A protein surface that sets nonpolar side chains among charged ones poses a double problem for a binder, which must cover the former without stripping water from the latter and leaving them unpaired. The site studied here, on the sulfate transporter/antisigma-factor antagonist STAS from Planctomycetaceae, was of this kind. Its helices and loops presented valines and aromatic rings alongside arginines, a glutamate and exposed backbone.

The target sequence was: MIQTSYETEVEADTIVVGFREISRFYCDGLGQELQAELEREEFARCKHILVDCEQLHYANSQFVEVLLRLSRLCEEKEGRFALCCLQDFLQQVFQVTRLESRWPVYASRDAALTELNGS

The starting binder was an antibody Fv: VH: EVQLQESGPSLVKPSQTLSLTCSVTGDSITSGYWNWIRKFPGNKLEYMGYITGFGWIYYNPSLKSRISITRDTSKNQYYLQLNSVTTEDTATYYCARDDEDSGLAYWGQGTTLTVSS VL: DVLMTQTPLSLPVSLGDQASISCRSSQSLVNEFVDNKLEWYLQKPGQSPKLLIYKASNRFSGVPDRFSGSGSGTDFTLKISRVEAEDLGVYYCFQSSHVPSTFGAGTKLELK

All structures and outcomes were computed by structure prediction, and none was measured in an assay. Residues are numbered sequentially along each chain, without an antibody numbering scheme. Binder residues carry the prefix VH or VL, and unprefixed residues belong to the target. Each design made one swap in the parent, meaning the best design up to that point.

The first design carried VH Y33->D in CDR-H1. The tyrosine had packed against the target's R98, E100 and S101 and hydrogen-bonded to the backbone of the latter two. Modelling placed the swap about level with the parent, which was retained. The aspartate formed a salt bridge with R98 but also lay near the like charge of E100, and VH W56 lost its hydrogen bond to E100. The gain and the losses may have cancelled.

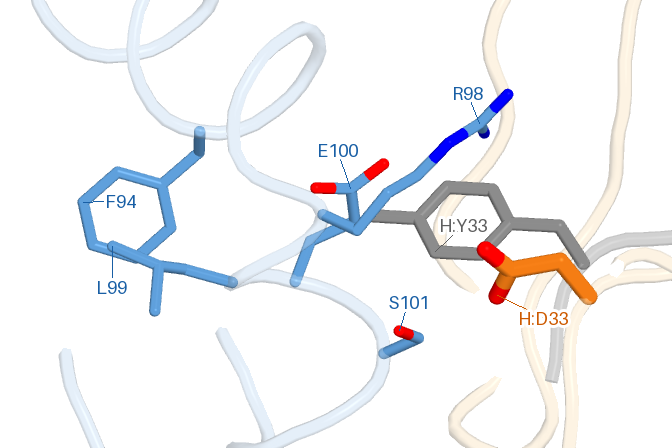
VH Y33->D near the target's R98, E100 and S101, with the old side chain in gray, the new one in orange and target residues in blue. Here and below, any dashes link polar atoms that lie close in one sampled model; the text follows the consensus of the predictions, so the two can differ.

The swap VH W56->T replaced a CDR-H2 tryptophan that had rested against Q91, E100 and V105 and hydrogen-bonded to E100. This variant was predicted to gain affinity, and it became the parent. The threonine kept only the packing against E100, so the contacts alone did not explain the gain. Possibly the bulky indole had hindered the seating of the rest of the loop.

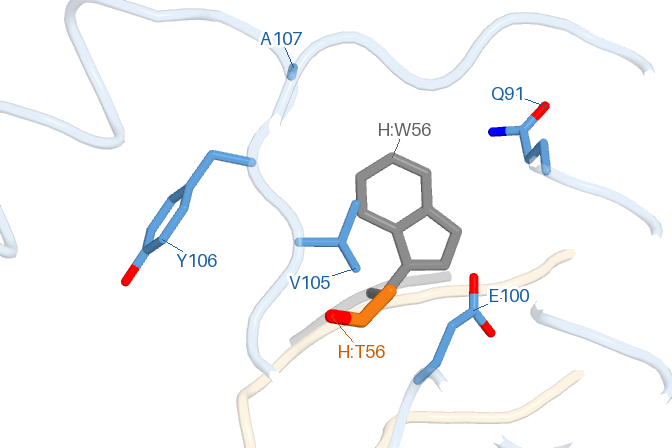
VH W56->T with the target's Q91, E100 and V105.

In CDR-L3, VL S96->G removed a serine that only grazed the target's V96. The resulting binder was expected to bind about as avidly as the parent and was not carried forward. Glycine made the same marginal contact, suggesting that the hydroxyl had contributed little.

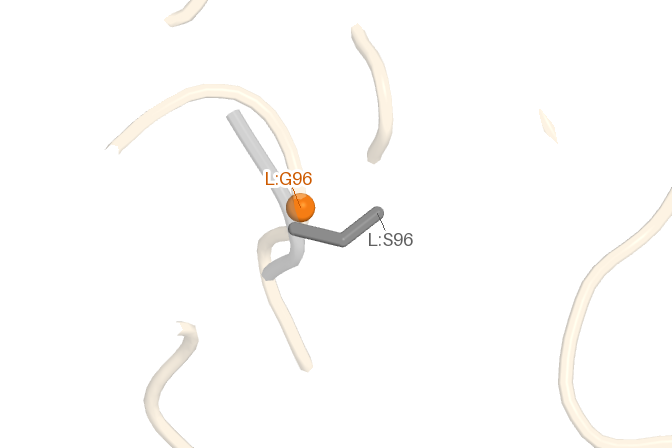
VL S96->G, with no target residue close enough to be drawn.

The swap VH F54->L altered a CDR-H2 ring that lay across the target's S101, R102, W103 and P104. The prediction ranked it alongside the parent, which stayed in place. Leucine covered the same four residues, while VH T52 gained contact with S101 and VL V99 with Q92. A branched hydrocarbon could apparently fill this patch about as well as an aromatic ring.

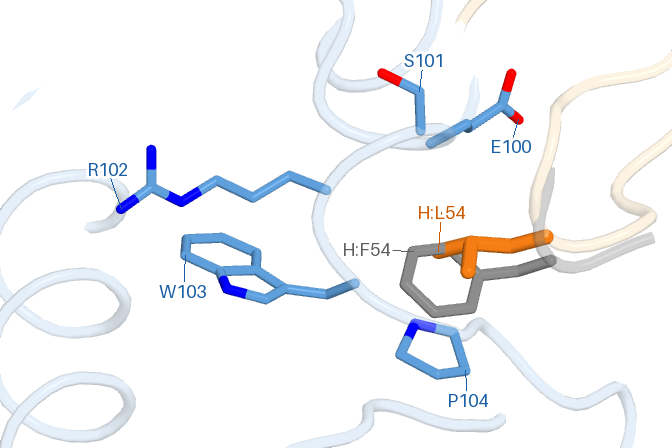
VH F54->L with the target's S101, R102, W103 and P104.

With VH Y33->F, the design lost the hydroxyl of a tyrosine that, in this parent, both packed against R98, E100 and S101 and hydrogen-bonded to their backbone. The variant was computed to keep roughly the parent's affinity and was set aside. Phenylalanine preserved the packing without the hydrogen bonds. Those bonds may have done little more than repay the cost of taking the hydroxyl out of water.

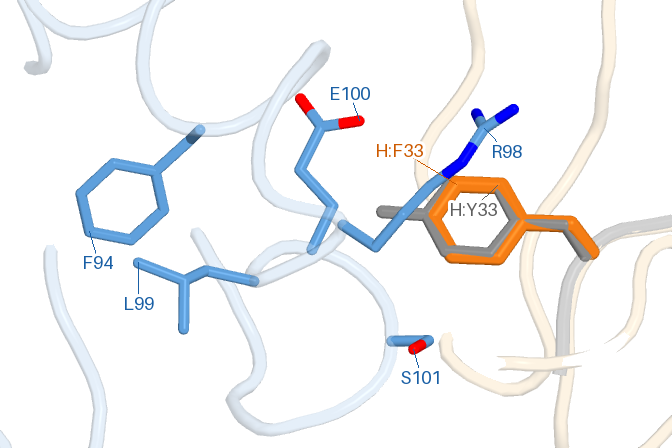
VH Y33->F with the target's R98, E100 and S101.

In CDR-L1, VL F33->V shortened a side chain that had spanned the target's N60, S61, F89 and V93. This binder was predicted to bind less avidly than the parent and was discarded. Valine reached only V93, and the neighbouring VL E32 lost its hydrogen bond to the S61 backbone. The ring had probably both covered the nonpolar helical surface and held its own loop in position.

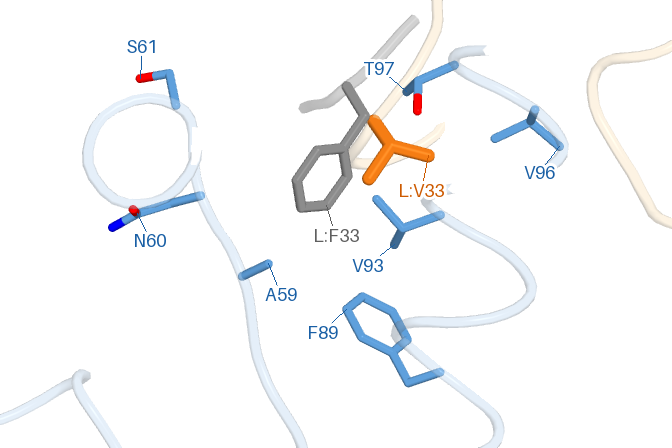
VL F33->V with the target's N60, S61, F89 and V93.

The swap VL S97->G concerned another CDR-L3 serine with only a glancing contact to the target's V96. Modelling put it on a par with the parent, so it was not adopted. Glycine remained at the fringe of V96, VL V99 gained contact with Q92, and VL K37 lost its hydrogen bond to the V96 backbone. These small changes either offset each other or mattered little.

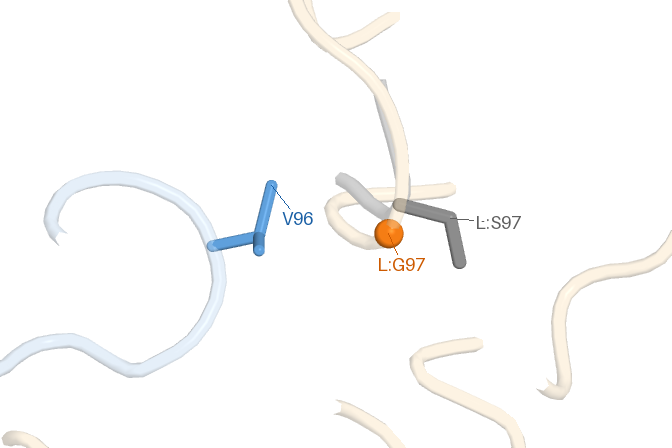
VL S97->G with the target's V96.

The swap VH Y33->R put a long, positively charged side chain in place of the tyrosine that engaged R98, E100 and S101 through packing and backbone hydrogen bonds. A gain in affinity was predicted, and this design became the parent, carrying VH W56->T with it. The arginine hydrogen-bonded to the backbone of Q95 and packed against R98 despite their like charges, while VH T52 gained contact with S101. Guanidinium groups can stack on one another, and the salt bridge from VH D98 to R98 may have tempered the repulsion. Since aspartate and phenylalanine had brought no gain here, the advantage plausibly lay in reaching Q95 with a hydrogen-bond donor.

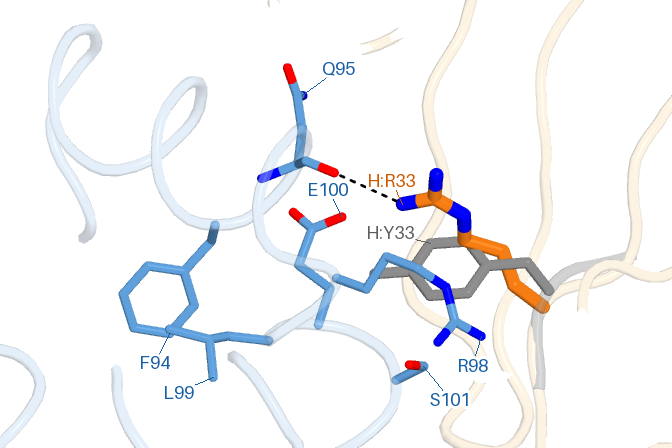
VH Y33->R with the target's Q95, R98, E100 and S101.

In CDR-H2, VH T52->K replaced a threonine that sat against E100 and S101 and hydrogen-bonded to the E100 backbone. The binder was expected to bind far less avidly than the parent and was rejected. No reliable arrangement of the complex emerged, so its contacts could not be read. Although lysine might in principle have paired with E100, it was perhaps too long for the space the threonine had occupied.

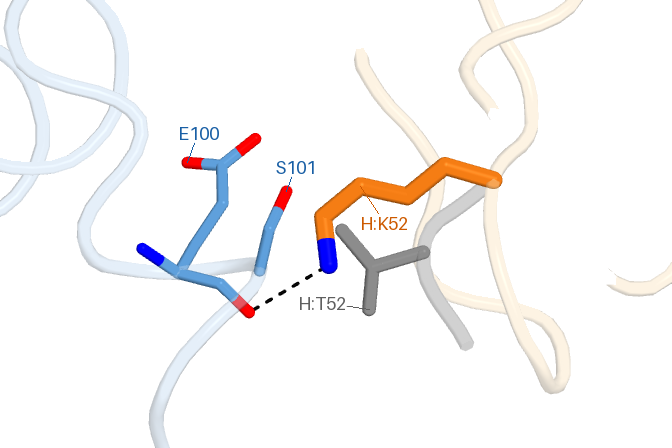
VH T52->K with the target's E100 and S101.

The swap VH G32->T added a side chain at a CDR-H1 position that scarcely met the target's S101. The calculation placed it level with the parent, which was kept. Threonine came no further into contact than glycine had, consistent with a position at the edge of the interface.

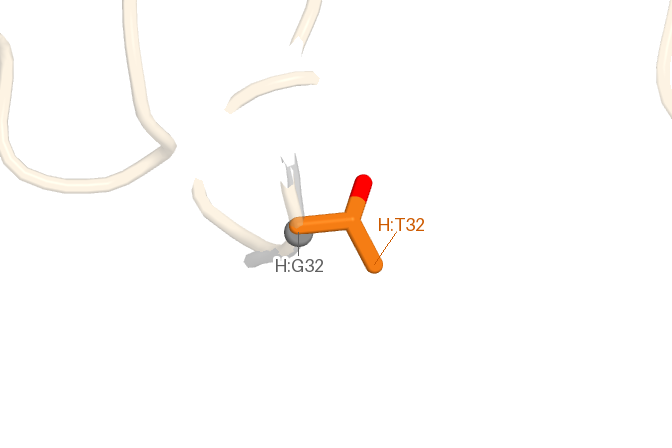
VH G32->T, with no target residue near enough to be drawn.

In CDR-L1, VL V34->Q exchanged a valine that packed against the target's V96 for a longer, polar residue. The variant was predicted to lose affinity and was dropped. Glutamine touched both V96 and T97 and hydrogen-bonded to the V96 backbone, while VL K37 lost its own bond to that backbone. One hydrogen bond had thus merely replaced another, and an amide was probably a poorer neighbour for V96 than a second valine.

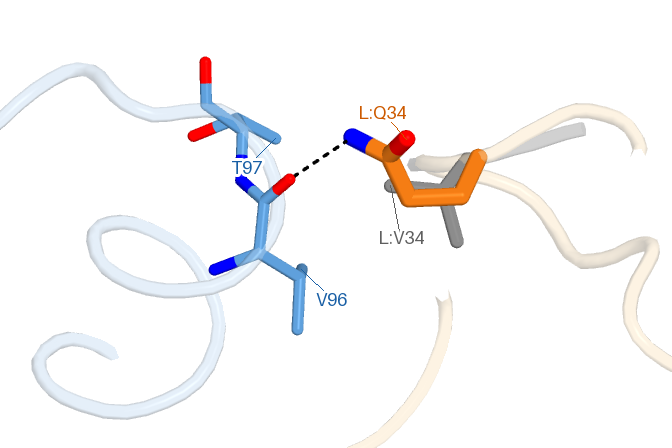
VL V34->Q with the target's V96 and T97.

The swap VH T52->Y introduced an aromatic ring where threonine had packed against E100 and S101 and bonded to the E100 backbone. This binder was modelled as binding much less avidly than the parent and was not pursued. The tyrosine kept the packing and hydrogen-bonded to the backbone of both residues, VH R33 gained a salt bridge with E100, and VL V99 reached Q92. However, VH R33 no longer packed against R98, and VH F54 lost S101 and R102. Taken with the lysine result, this suggested that a large residue here displaced its neighbours at a cost that new polar contacts could not repay.

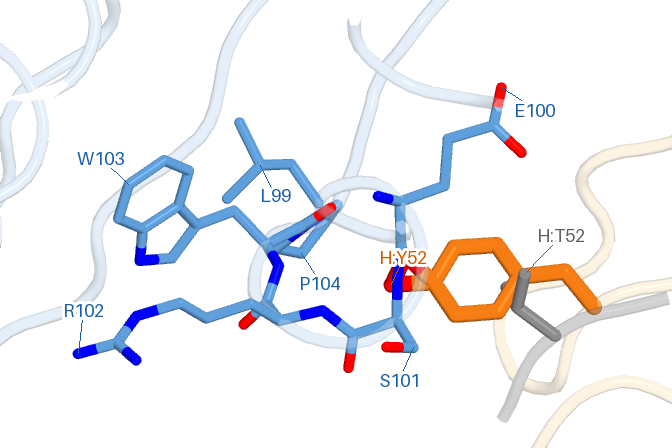
VH T52->Y with the target's E100, S101 and R102.

With VH F54->D, a carboxylate replaced the ring covering S101, R102, W103 and P104. The prediction put this swap far below the parent, which was retained. Aspartate left the patch uncovered and only brushed E100, and VH T52 lost its packing against E100 and S101. Here too VH R33 paired with E100 and VL V99 met Q92, without rescuing the design. A short, charged group was presumably unable to replace nonpolar contact with the tryptophan and proline.

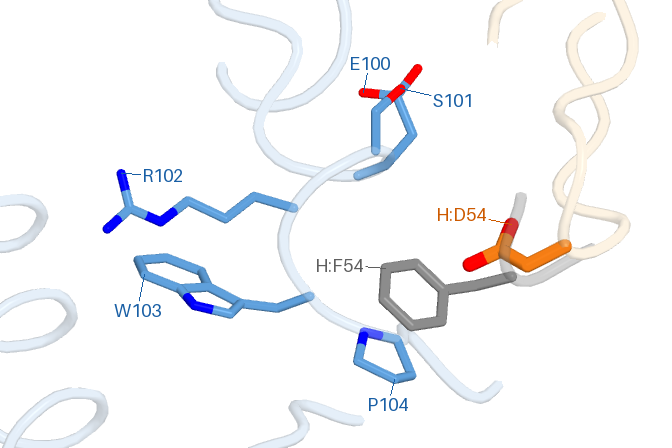
VH F54->D with the target's E100, S101, R102, W103 and P104.

The swap VH F54->M offered the same four target residues a flexible, unbranched nonpolar chain in place of the ring. A loss of affinity was computed, milder than with aspartate, and the parent stood. Methionine retained W103 and P104 but not S101 or R102. Because leucine had covered all four and held level in an earlier parent, breadth of nonpolar coverage seemed to matter more than aromaticity.

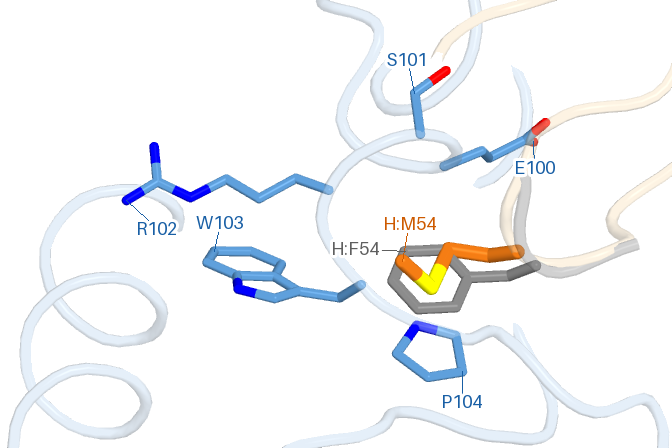
VH F54->M with the target's S101, R102, W103 and P104.

In CDR-H3, VH D101->N neutralized an aspartate in faint contact with the target's R98. The binder was expected to bind about as avidly as the parent and did not replace it. Asparagine made no consistent contact with the target. The charge had probably been dispensable because VH D98 already supplied a partner for R98.

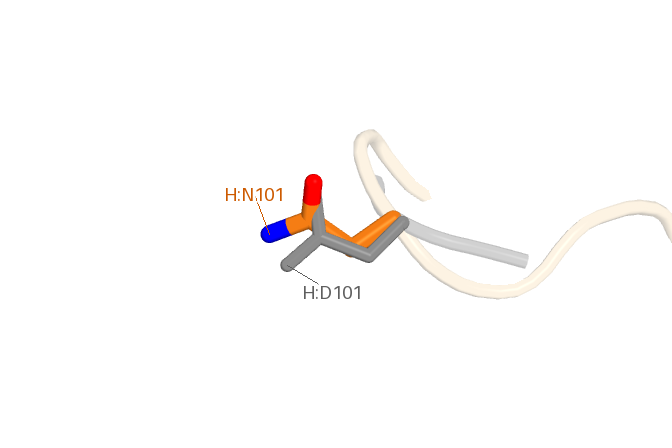
VH D101->N, with no target residue close enough to appear.

The swap VH Y50->R changed a CDR-H2 tyrosine that hydrogen-bonded to the target's E100. Modelling ranked it below the parent, and it was not kept. The arginine formed a salt bridge with E100, while VH R33 gained contact with S101 and VL V99 with Q92. These contacts did not account for the loss, although the cost of desolvating another positive charge near VH R33 may have contributed.

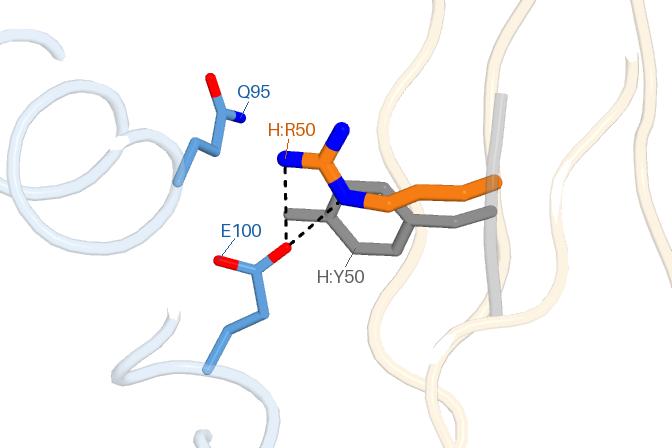
VH Y50->R with the target's Q95 and E100.

The best design overall therefore combined VH W56->T with VH Y33->R. It was predicted to bind far better than the starting Fv, with a confidently modelled interface.

Its sequence was: VH: EVQLQESGPSLVKPSQTLSLTCSVTGDSITSGRWNWIRKFPGNKLEYMGYITGFGTIYYNPSLKSRISITRDTSKNQYYLQLNSVTTEDTATYYCARDDEDSGLAYWGQGTTLTVSS VL: DVLMTQTPLSLPVSLGDQASISCRSSQSLVNEFVDNKLEWYLQKPGQSPKLLIYKASNRFSGVPDRFSGSGSGTDFTLKISRVEAEDLGVYYCFQSSHVPSTFGAGTKLELK

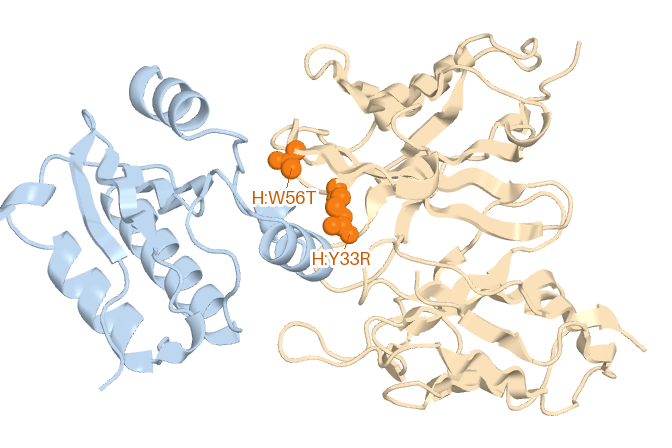
The whole final complex, with the target in pale blue, the binder in pale orange and the side chains that differ from the start as orange spheres.

Taken together, the predictions favored broad nonpolar cover at two patches, with well-fitted polar contacts between them. One patch, from S101 to P104, called for phenylalanine or leucine at VH 54. The other, formed by N60, S61, V64, F89 and V93, was best served by the large ring of VL F33, with a nonpolar valine at VL 34 against the target's V96. Between them, the models preferred arginine at VH 33 reaching the Q95 backbone, compact threonines at VH 52 and VH 56 beside E100, and tyrosine at VH 50 as a neutral partner for that glutamate. The salt bridge from VH D98 to R98 and the hydrogen bonds from VL E32 and VL K37 completed the arrangement, though these positions were not varied. Swaps at the peripheral VH 32, VH 101, VL 96 and VL 97 made little difference. The predictions argued against bulk at VH 52 or VH 56, against shrinking or adding polarity to the residues covering the nonpolar surfaces, and against trading a close fit for a salt bridge to E100.